# Mutations in a minibinder against a Spirochaetota phosphoribosyltransferase domain-containing protein

The starting design, a 64-residue minibinder, lays its second and third helices against a mostly helical face of the target, a phosphoribosyltransferase domain-containing protein from Spirochaetota.

Target sequence: MRCRSVEYCFDSAFPLFRYAGDVRTAVLAYKSGGRRSLAHFFAEVIAQMLQERFPGRIVVTVPPRPGKLRRKGWDQMEDIARLLERHHGIVVRRILTRADGLQQKALDLQGRAANMRGKIGIAKIFMRQPCAVPSDPVLLDDVLTTGATLSECARALKAAGSVRVDAVAIAAD

Starting binder: MSKEEKKKKIKEMLKIAIKKNVKGVVAAGIDVLFQLDDNGFTEEDFEELDPLIRKYAKKMIKYQ

The predicted pose of the binder on its target:
Amino acid sequence: MRCRSVEYCFDSAFPLFRYAGDVRTAVLAYKSGGRRSLAHFFAEVIAQMLQERFPGRIVVTVPPRPGKLRRKGWDQMEDIARLLERHHGIVVRRILTRADGLQQKALDLQGRAANMRGKIGIAKIFMRQPCAVPSDPVLLDDVLTTGATLSECARALKAAGSVRVDAVAIAAD
Amino acid sequence: MSKEEKKKKIKEMLKIAIKKNVKGVVAAGIDVLFQLDDNGFTEEDFEELDPLIRKYAKKMIKYQ
């Protein structure tokens, strides 16, 4: 799958499961129901996909929505990421952030105010680090629905120097 | 039930889930995974269970 042919900026997306039945129940229990121990299972299935299809690639997590993070107090993708690092030696980078986490438009002082609400970008502390953005990252998310979030992540990564962006999700709707 | 008894039960349930055919493996495994969360297991307890969880995950991917 190519970003241009389906109006997405990512080059491919590979969901592990169909978002239905028991998988949907498990994903909802994890992301909304607080059953954090399910991260152990999800990390194992994700690791196998990454190792089989994307060996050696650096993983970049899709950032959480700030409103949901405040209500839940934990980030379901971060729990999985930590297990991928500890158990499988997979390199994970947390270089993306959501724009509505910018309480002030930090760029207003330079006359370049932008509506960053709902938009995804490279976190400010990484913008001047030449090795922070991988050339061929693999995005990691929980559920692929429209692909809009993954496309925004891929756009930000490519604007910052990535050449190819692929994605893995636990499930697709 | 003590923590060690719960852990033994979960190991047995994972072994059963691993042996299920395509139609049964997801349902049996989901029930086991929900029991992990209910038992207050530490990260070290999960590391003890990880080999079976990995085996189950491998089978689940194969049949999806």
């Amino acid at each position: 799958m190519r970003c241009r042919s389906v109006e997405y900026c990512f080059d491919s997306a590979f969901p592990l499961f169909r978002y239905a039945g028991d998988v949907r129940t498990a994903v909802l229990a994890y992301k909304s129901g607080g059953r954090r121990s399910l991260a152990h299972f999800f990390a194992e299935v994700i690791a196998q996909m990454l190792q089989e299809r994307f060996p050696g690639r650096i993983v970049v997590t899709v950032p959480p929505r700030p409103g949901k993070l405040r209500r839940k107090g934990w980030d379901q993708m971060e729990d999985i990421a930590r297990l991928l690092e500890r158990h499988h030696g997979i390199v994970v980078r947390r270089i993306l952030t959501r724009a509505d986490g910018l309480q002030q438009k930090a760029l207003d002082l330079q006359g370049r105010a932008a509506n960053m609400r709902g938009k995804i970008g490279i976190a400010k502390i990484f913008m001047r680090q030449p090795c922070a953005v991988p050339s061929d990252p693999v995005l990691l998310d929980d559920v692929l629905t429209t692909g809009a979030t993954l496309s925004e992540c891929a756009r930000a990564l490519k604007a910052a120097g990535s050449v190819r962006v692929d994605a893995v999700a636990i499930a697709a709707d | 039930m003590s923590k060690e008894e719960k852990k033994k039960k979960i190991k047995e349930m994972l072994k059963i889930a691993i042996k299920k055919n395509v139609k049964g493996v997801v349902a049996a495994g989901i029930d086991v995974l929900f029991q992990l969360d209910d038992n207050g297991f530490t990260e070290e307890d999960f590391e003890e269970l990880d080999p079976l969880i990995r085996k189950y995950a491998k089978k689940m991917i194969k049949y999806q």

In binder helix 2, Leu33 touches target Leu38 and Phe41, while Asp37 and Asp38 make polar contacts with target Ser37 and Arg35, respectively. Helix 3 covers target His40, Phe41, Glu44 and Val45. All structures and binding effects here are predicted by computation rather than measured. Each mutant is built from, and compared with, the best binder so far, called the reference.

1. Binder Ala57 lies against target Phe41, Glu44 and Val45; what does p.Ala57Leu do? Computed binding goes down sharply, and no reliable pose emerges. Leucine probably needs more room than this site offers.

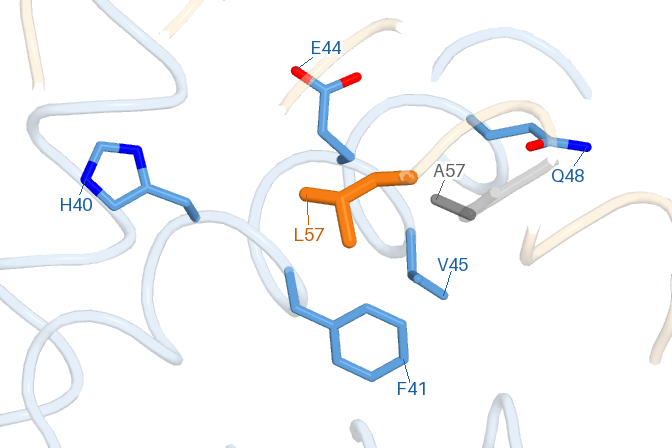
The p.Ala57Leu site, with the old side chain gray, the new one orange, and target residues including Phe41, Glu44 and Val45 blue. In every panel, a dashed line is a polar contact in that particular model; the text counts only contacts that most of the models share.

2. What follows from p.Asp50Leu, where the helix 3 aspartate only grazes target His40 and His87? Computed binding goes up, making this the reference. Leu50 rests against target Glu44 and His87, and binder Glu47 replaces Glu43 in pairing with target Arg86. Leucine likely adds packing while removing a negative charge near target Glu44.

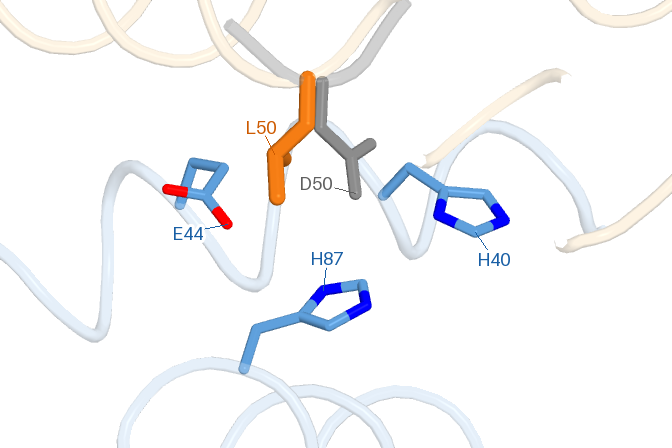
The p.Asp50Leu site with target His40, Glu44 and His87.

3. Binder Leu33 contacts target Leu38 and Phe41; how does p.Leu33Ile fare? Computed binding drops steeply. Isoleucine keeps both partners, but binder Phe34 loses its contact with target Thr25 and its backbone hydrogen bond to target Arg35. Branching nearer the backbone may shift helix 2.

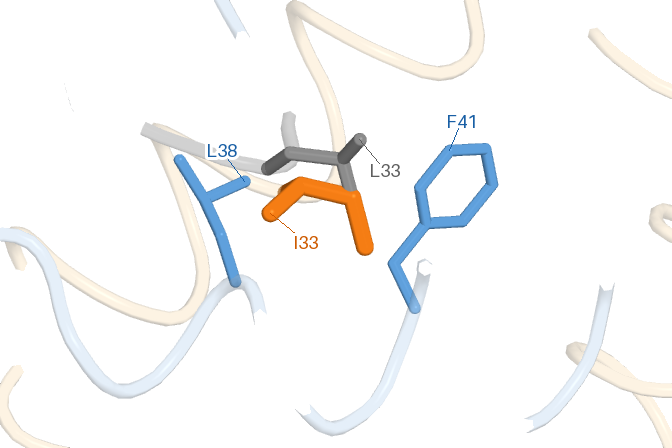
The p.Leu33Ile site with target Leu38 and Phe41.

4. In the reference, binder Ala27 brushes target Asp22, binder Asp37 lacks a steady partner, binder Arg54 bonds with target Glu44 and His88, and binder Lys58 touches target Gln48. What does p.Ala27Asn/p.Asp37Gln/p.Arg54Lys/p.Lys58Thr do? It sends computed binding far down, leaving the pose uncertain. Disturbing the arginine's salt bridge could contribute, but the four effects cannot be separated.

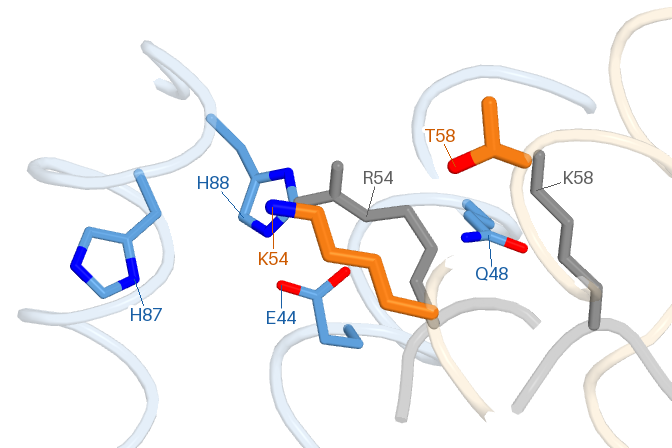
Mutations p.Arg54Lys/p.Lys58Thr with target Glu44, Gln48, His87 and His88.

5. What happens with p.Leu33Phe/p.Phe46Val, where the old leucine meets target Leu38 and Phe41, and the old phenylalanine, in helix 3, meets target Ser37 and His40? Computed binding rises, and both mutations are kept. Phe33 reaches target Ser37 as well as Leu38 and Phe41, while Val46 retains only target His40. A ring may fill this space better from helix 2, though this mutant isolates neither change.

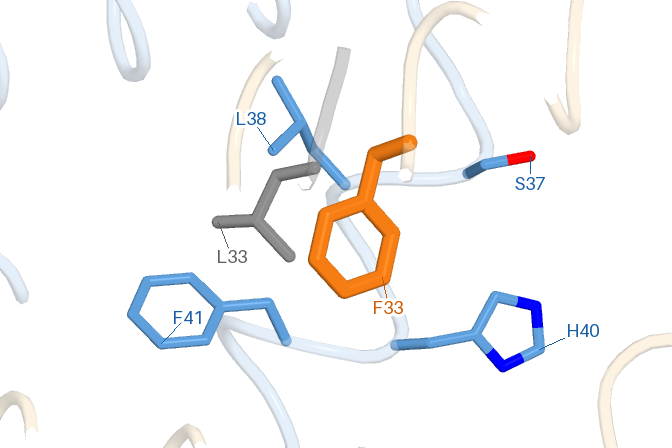
The p.Leu33Phe site with target Ser37, Leu38, His40 and Phe41.

6. With binder Phe33 spanning target Ser37, Leu38 and Phe41, what does p.Phe33Leu do? Computed binding falls a long way. Leucine holds the two hydrophobic partners but misses target Ser37. Since binder Val46 is unchanged, the ring itself matters in this setting, probably through its broader surface.

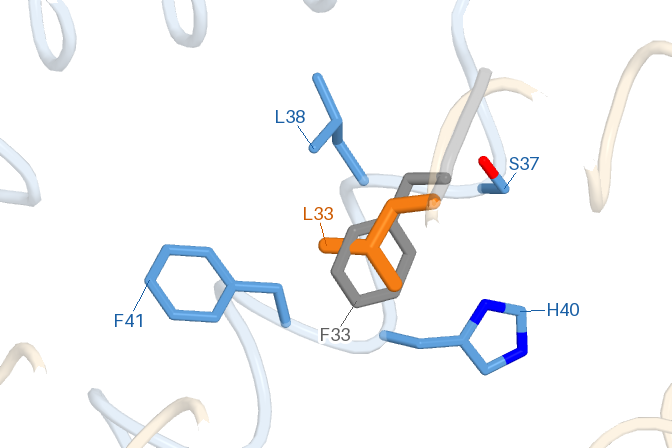
The p.Phe33Leu site with target Ser37, Leu38, His40 and Phe41.

7. Binder Ala27 skims target Asp22, binder Phe33 and Leu36 share target Ser37, and binder Val46 touches target His40. How does p.Ala27Glu/p.Phe33Pro/p.Leu36His/p.Val46His compare? Computed binding is far lower, with no dependable pose. Proline is a plausible cause, since it removes the ring and tends to break helices, but it is not tested alone.

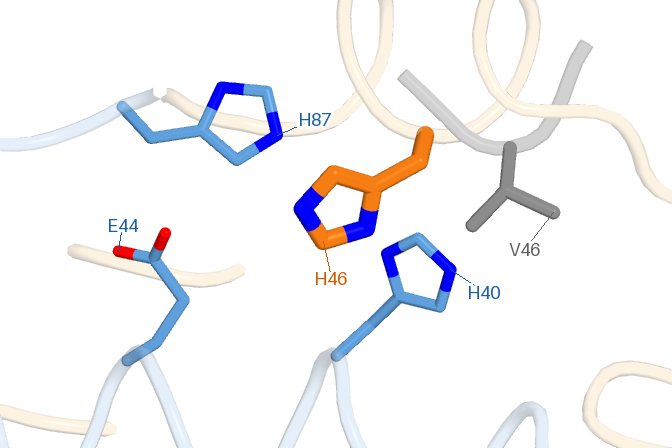
The p.Val46His site with target His40, Glu44 and His87.

8. Glu43, in binder helix 3, now forms salt bridges with target Arg82 and Arg86; what comes of p.Glu43Asp? Computed binding goes down. Asp43 loses both bridges and hydrogen-bonds to target His40 instead. Being one carbon shorter, it apparently cannot span the two arginines.

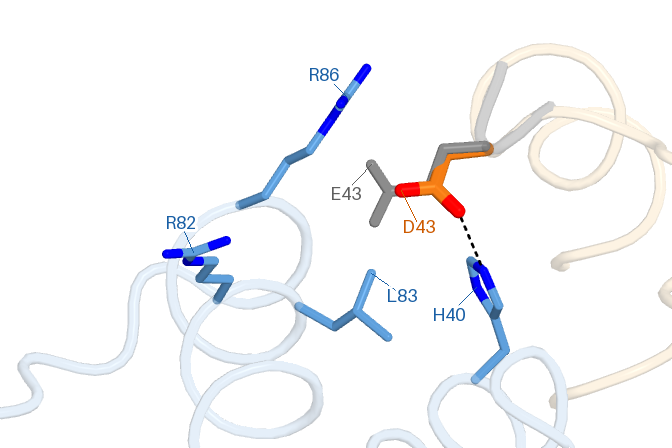
The p.Glu43Asp site with target His40, Arg82, Leu83 and Arg86.

9. Binder Val26 touches target Asp22, binder Asp37 hydrogen-bonds to target Ser37, binder Glu43 pairs with target Arg82 and Arg86, and binder Lys58 grazes target Gln48. What does p.Val26Trp/p.Asp37Thr/p.Glu43Trp/p.Lys58Met bring? Computed binding plunges, and the binder cannot be placed reliably. Losing two acids beside target arginines may be responsible, as may the bulky tryptophans.

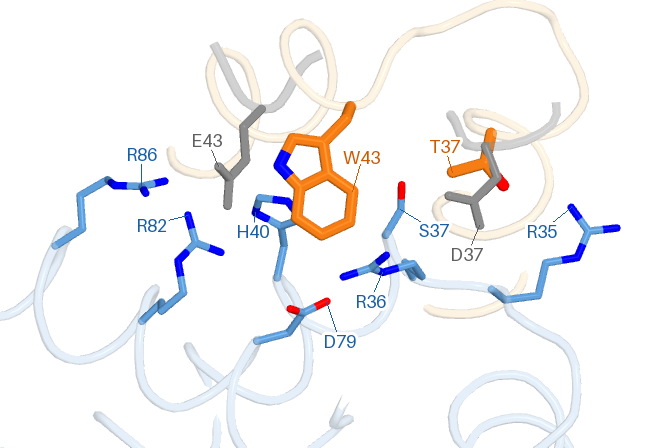
Mutations p.Asp37Thr/p.Glu43Trp, laid onto the earlier design's pose, with target Arg35, Ser37, Arg82 and Arg86.

10. Binder Ala27 scarcely reaches target Asp22, binder Phe34 and Asp37 together engage target Ala29, Arg35 and Ser37, and the binder's terminal Gln64 meets target Leu16 and Phe17. What about p.Ala27Leu/p.Phe34His/p.Asp37Glu/p.Gln64Met? A large fall in computed binding follows, without a trustworthy pose. The fit around target Arg35 may suffer, but no single mutation can be blamed.

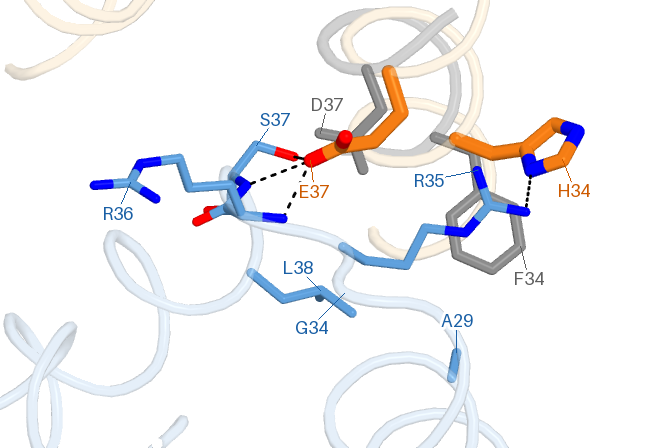
Mutations p.Phe34His/p.Asp37Glu with target Ala29, Arg35 and Ser37.

11. Binder Val26 meets target Asp22, binder Glu47 bonds with target Arg86 and His87, binder Ile61 touches target Val45 and Gln48, and binder Gln64 contacts target Leu16 and Phe17. How does p.Val26Met/p.Glu47Asp/p.Ile61Leu/p.Gln64Asn fare? Computed binding goes up, and all four enter the reference. Met26 adds target Phe41, and Leu61 adds target Leu16 and Phe17. The shorter Asp47 and Asn64 keep their hydrogen bonds but shed other contacts. Extra hydrophobic packing plausibly outweighs those losses, though the gain belongs to the set.

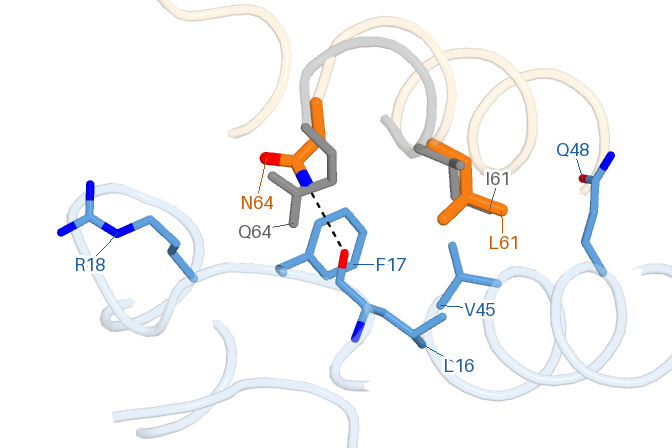
Mutations p.Ile61Leu/p.Gln64Asn with target Leu16, Phe17, Val45 and Gln48.

12. Binder Phe33 and Ala57 both touch target Phe41, from different helices; what does p.Phe33Met/p.Ala57Leu do? Computed binding goes far down, and the pose is unresolved. Both ring loss and crowding at position 57 may contribute, in line with the earlier single mutants.

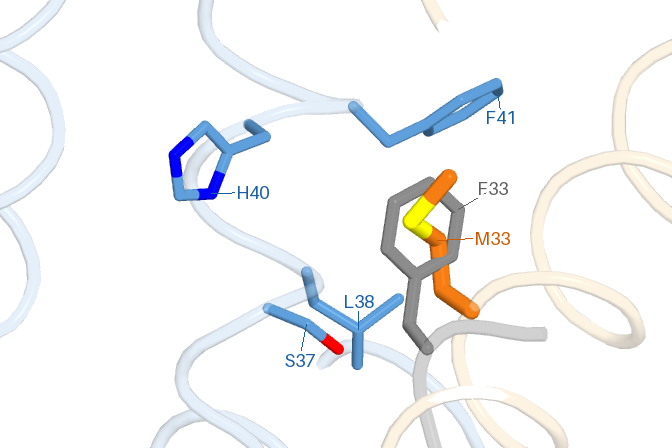
The p.Phe33Met site with target Ser37, Leu38, His40 and Phe41.

13. Binder loop residue Thr42 has no lasting partner, while binder Glu43, Val46 and Tyr56 contact target Arg86, His40 and Phe41, respectively. What results from p.Thr42Asp/p.Glu43Asp/p.Val46Ile/p.Tyr56Phe? Computed binding stays about level, so the reference stands. Asp42 remains unengaged, Asp43 keeps target Arg86 and adds His40, Ile46 adds target Ser37, and Phe56 stays on target Phe41. Shortening Glu43 may cost less here because this reference already lacks the bridge to target Arg82, or the other mutations may compensate.

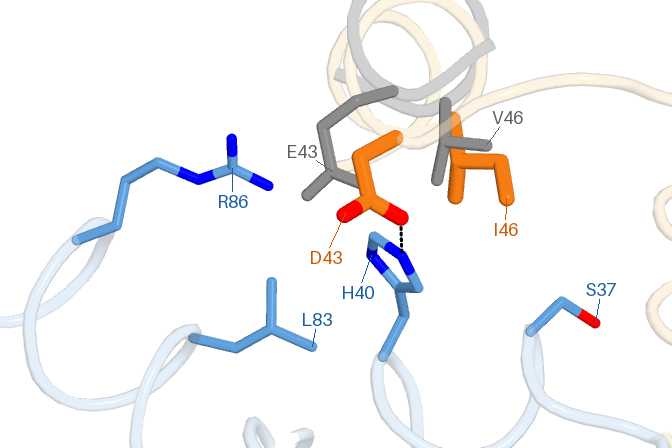
Mutations p.Glu43Asp/p.Val46Ile with target Ser37, His40, Leu83 and Arg86.

14. Tyr56, in binder helix 3, leans on target Phe41; what is the effect of p.Tyr56Leu? Computed binding climbs, giving a new reference. Leu56 keeps that contact, while binder Ile30 gains target Thr25 and binder Glu43 gains target Arg82 and Leu83. The smaller side chain may let both helices settle more closely.

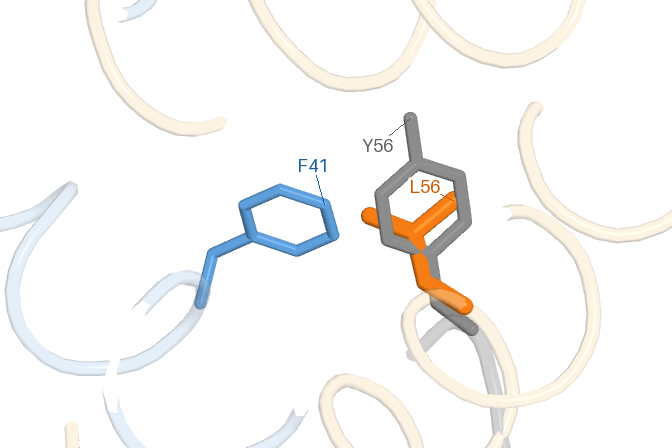
The p.Tyr56Leu site with target Phe41.

15. What does p.Asp37Ile/p.Val46Ala do, where the aspartate hydrogen-bonds to the backbone and side chain of target Ser37 and the valine touches target His40? Computed binding drops heavily, with no convincing pose. Isoleucine's side chain cannot make those bonds and alanine offers less surface, so either could matter.

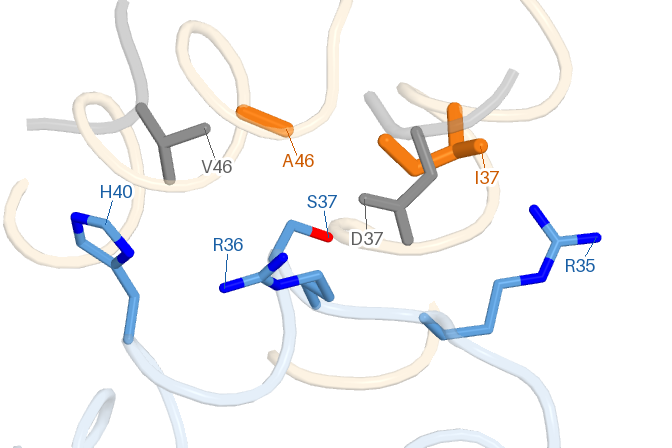
Mutations p.Asp37Ile/p.Val46Ala, laid onto the earlier design's pose, with target Arg35, Ser37 and His40.

16. Binder Met26 stretches from helix 2 to target Asp22 and Phe41; how does p.Met26Leu compare? Computed binding goes down. Leucine keeps both partners and adds target Val23, so local contacts do not explain the result. Elsewhere, binder Phe33 and Asp47 each lose a hydrogen bond and binder Ile53 leaves target Phe41, suggesting that the branched side chain shifts the fit.

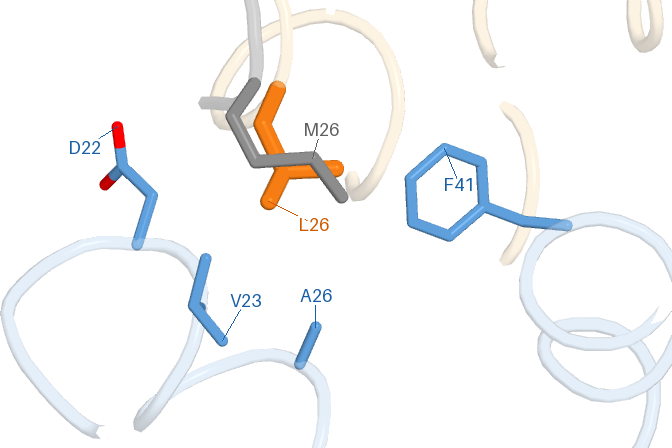
The p.Met26Leu site with target Asp22, Val23, Ala26 and Phe41.

The best design overall is mutant 14, with computed binding far above the start and a confidently predicted interface. It carries p.Val26Met/p.Leu33Phe/p.Phe46Val/p.Glu47Asp/p.Asp50Leu/p.Tyr56Leu/p.Ile61Leu/p.Gln64Asn.

Final binder: MSKEEKKKKIKEMLKIAIKKNVKGVMAAGIDVFFQLDDNGFTEEDVDELLPLIRKLAKKMLKYN

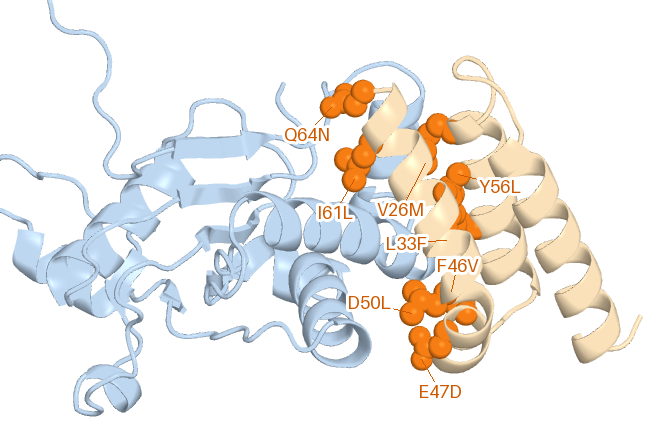
The final complex, with the target pale blue, the binder pale orange, and side chains that differ from the start as orange spheres.

The predictions favor a binder that surrounds target Phe41 with well-sized hydrophobic side chains: flexible Met26, aromatic Phe33, medium-sized Leu56 and small Ala57. Binder Leu50 extends this packing, and Leu61 may help too. On the polar side, they favor binder Glu43, long enough to reach target Arg82 and Arg86, and probably binder Asp37 against target Ser37, although that residue is never changed alone. They disfavor extra bulk at binder position 57, loss of the ring at 33, leucine in place of methionine at 26, and aspartate at 50, near target Glu44.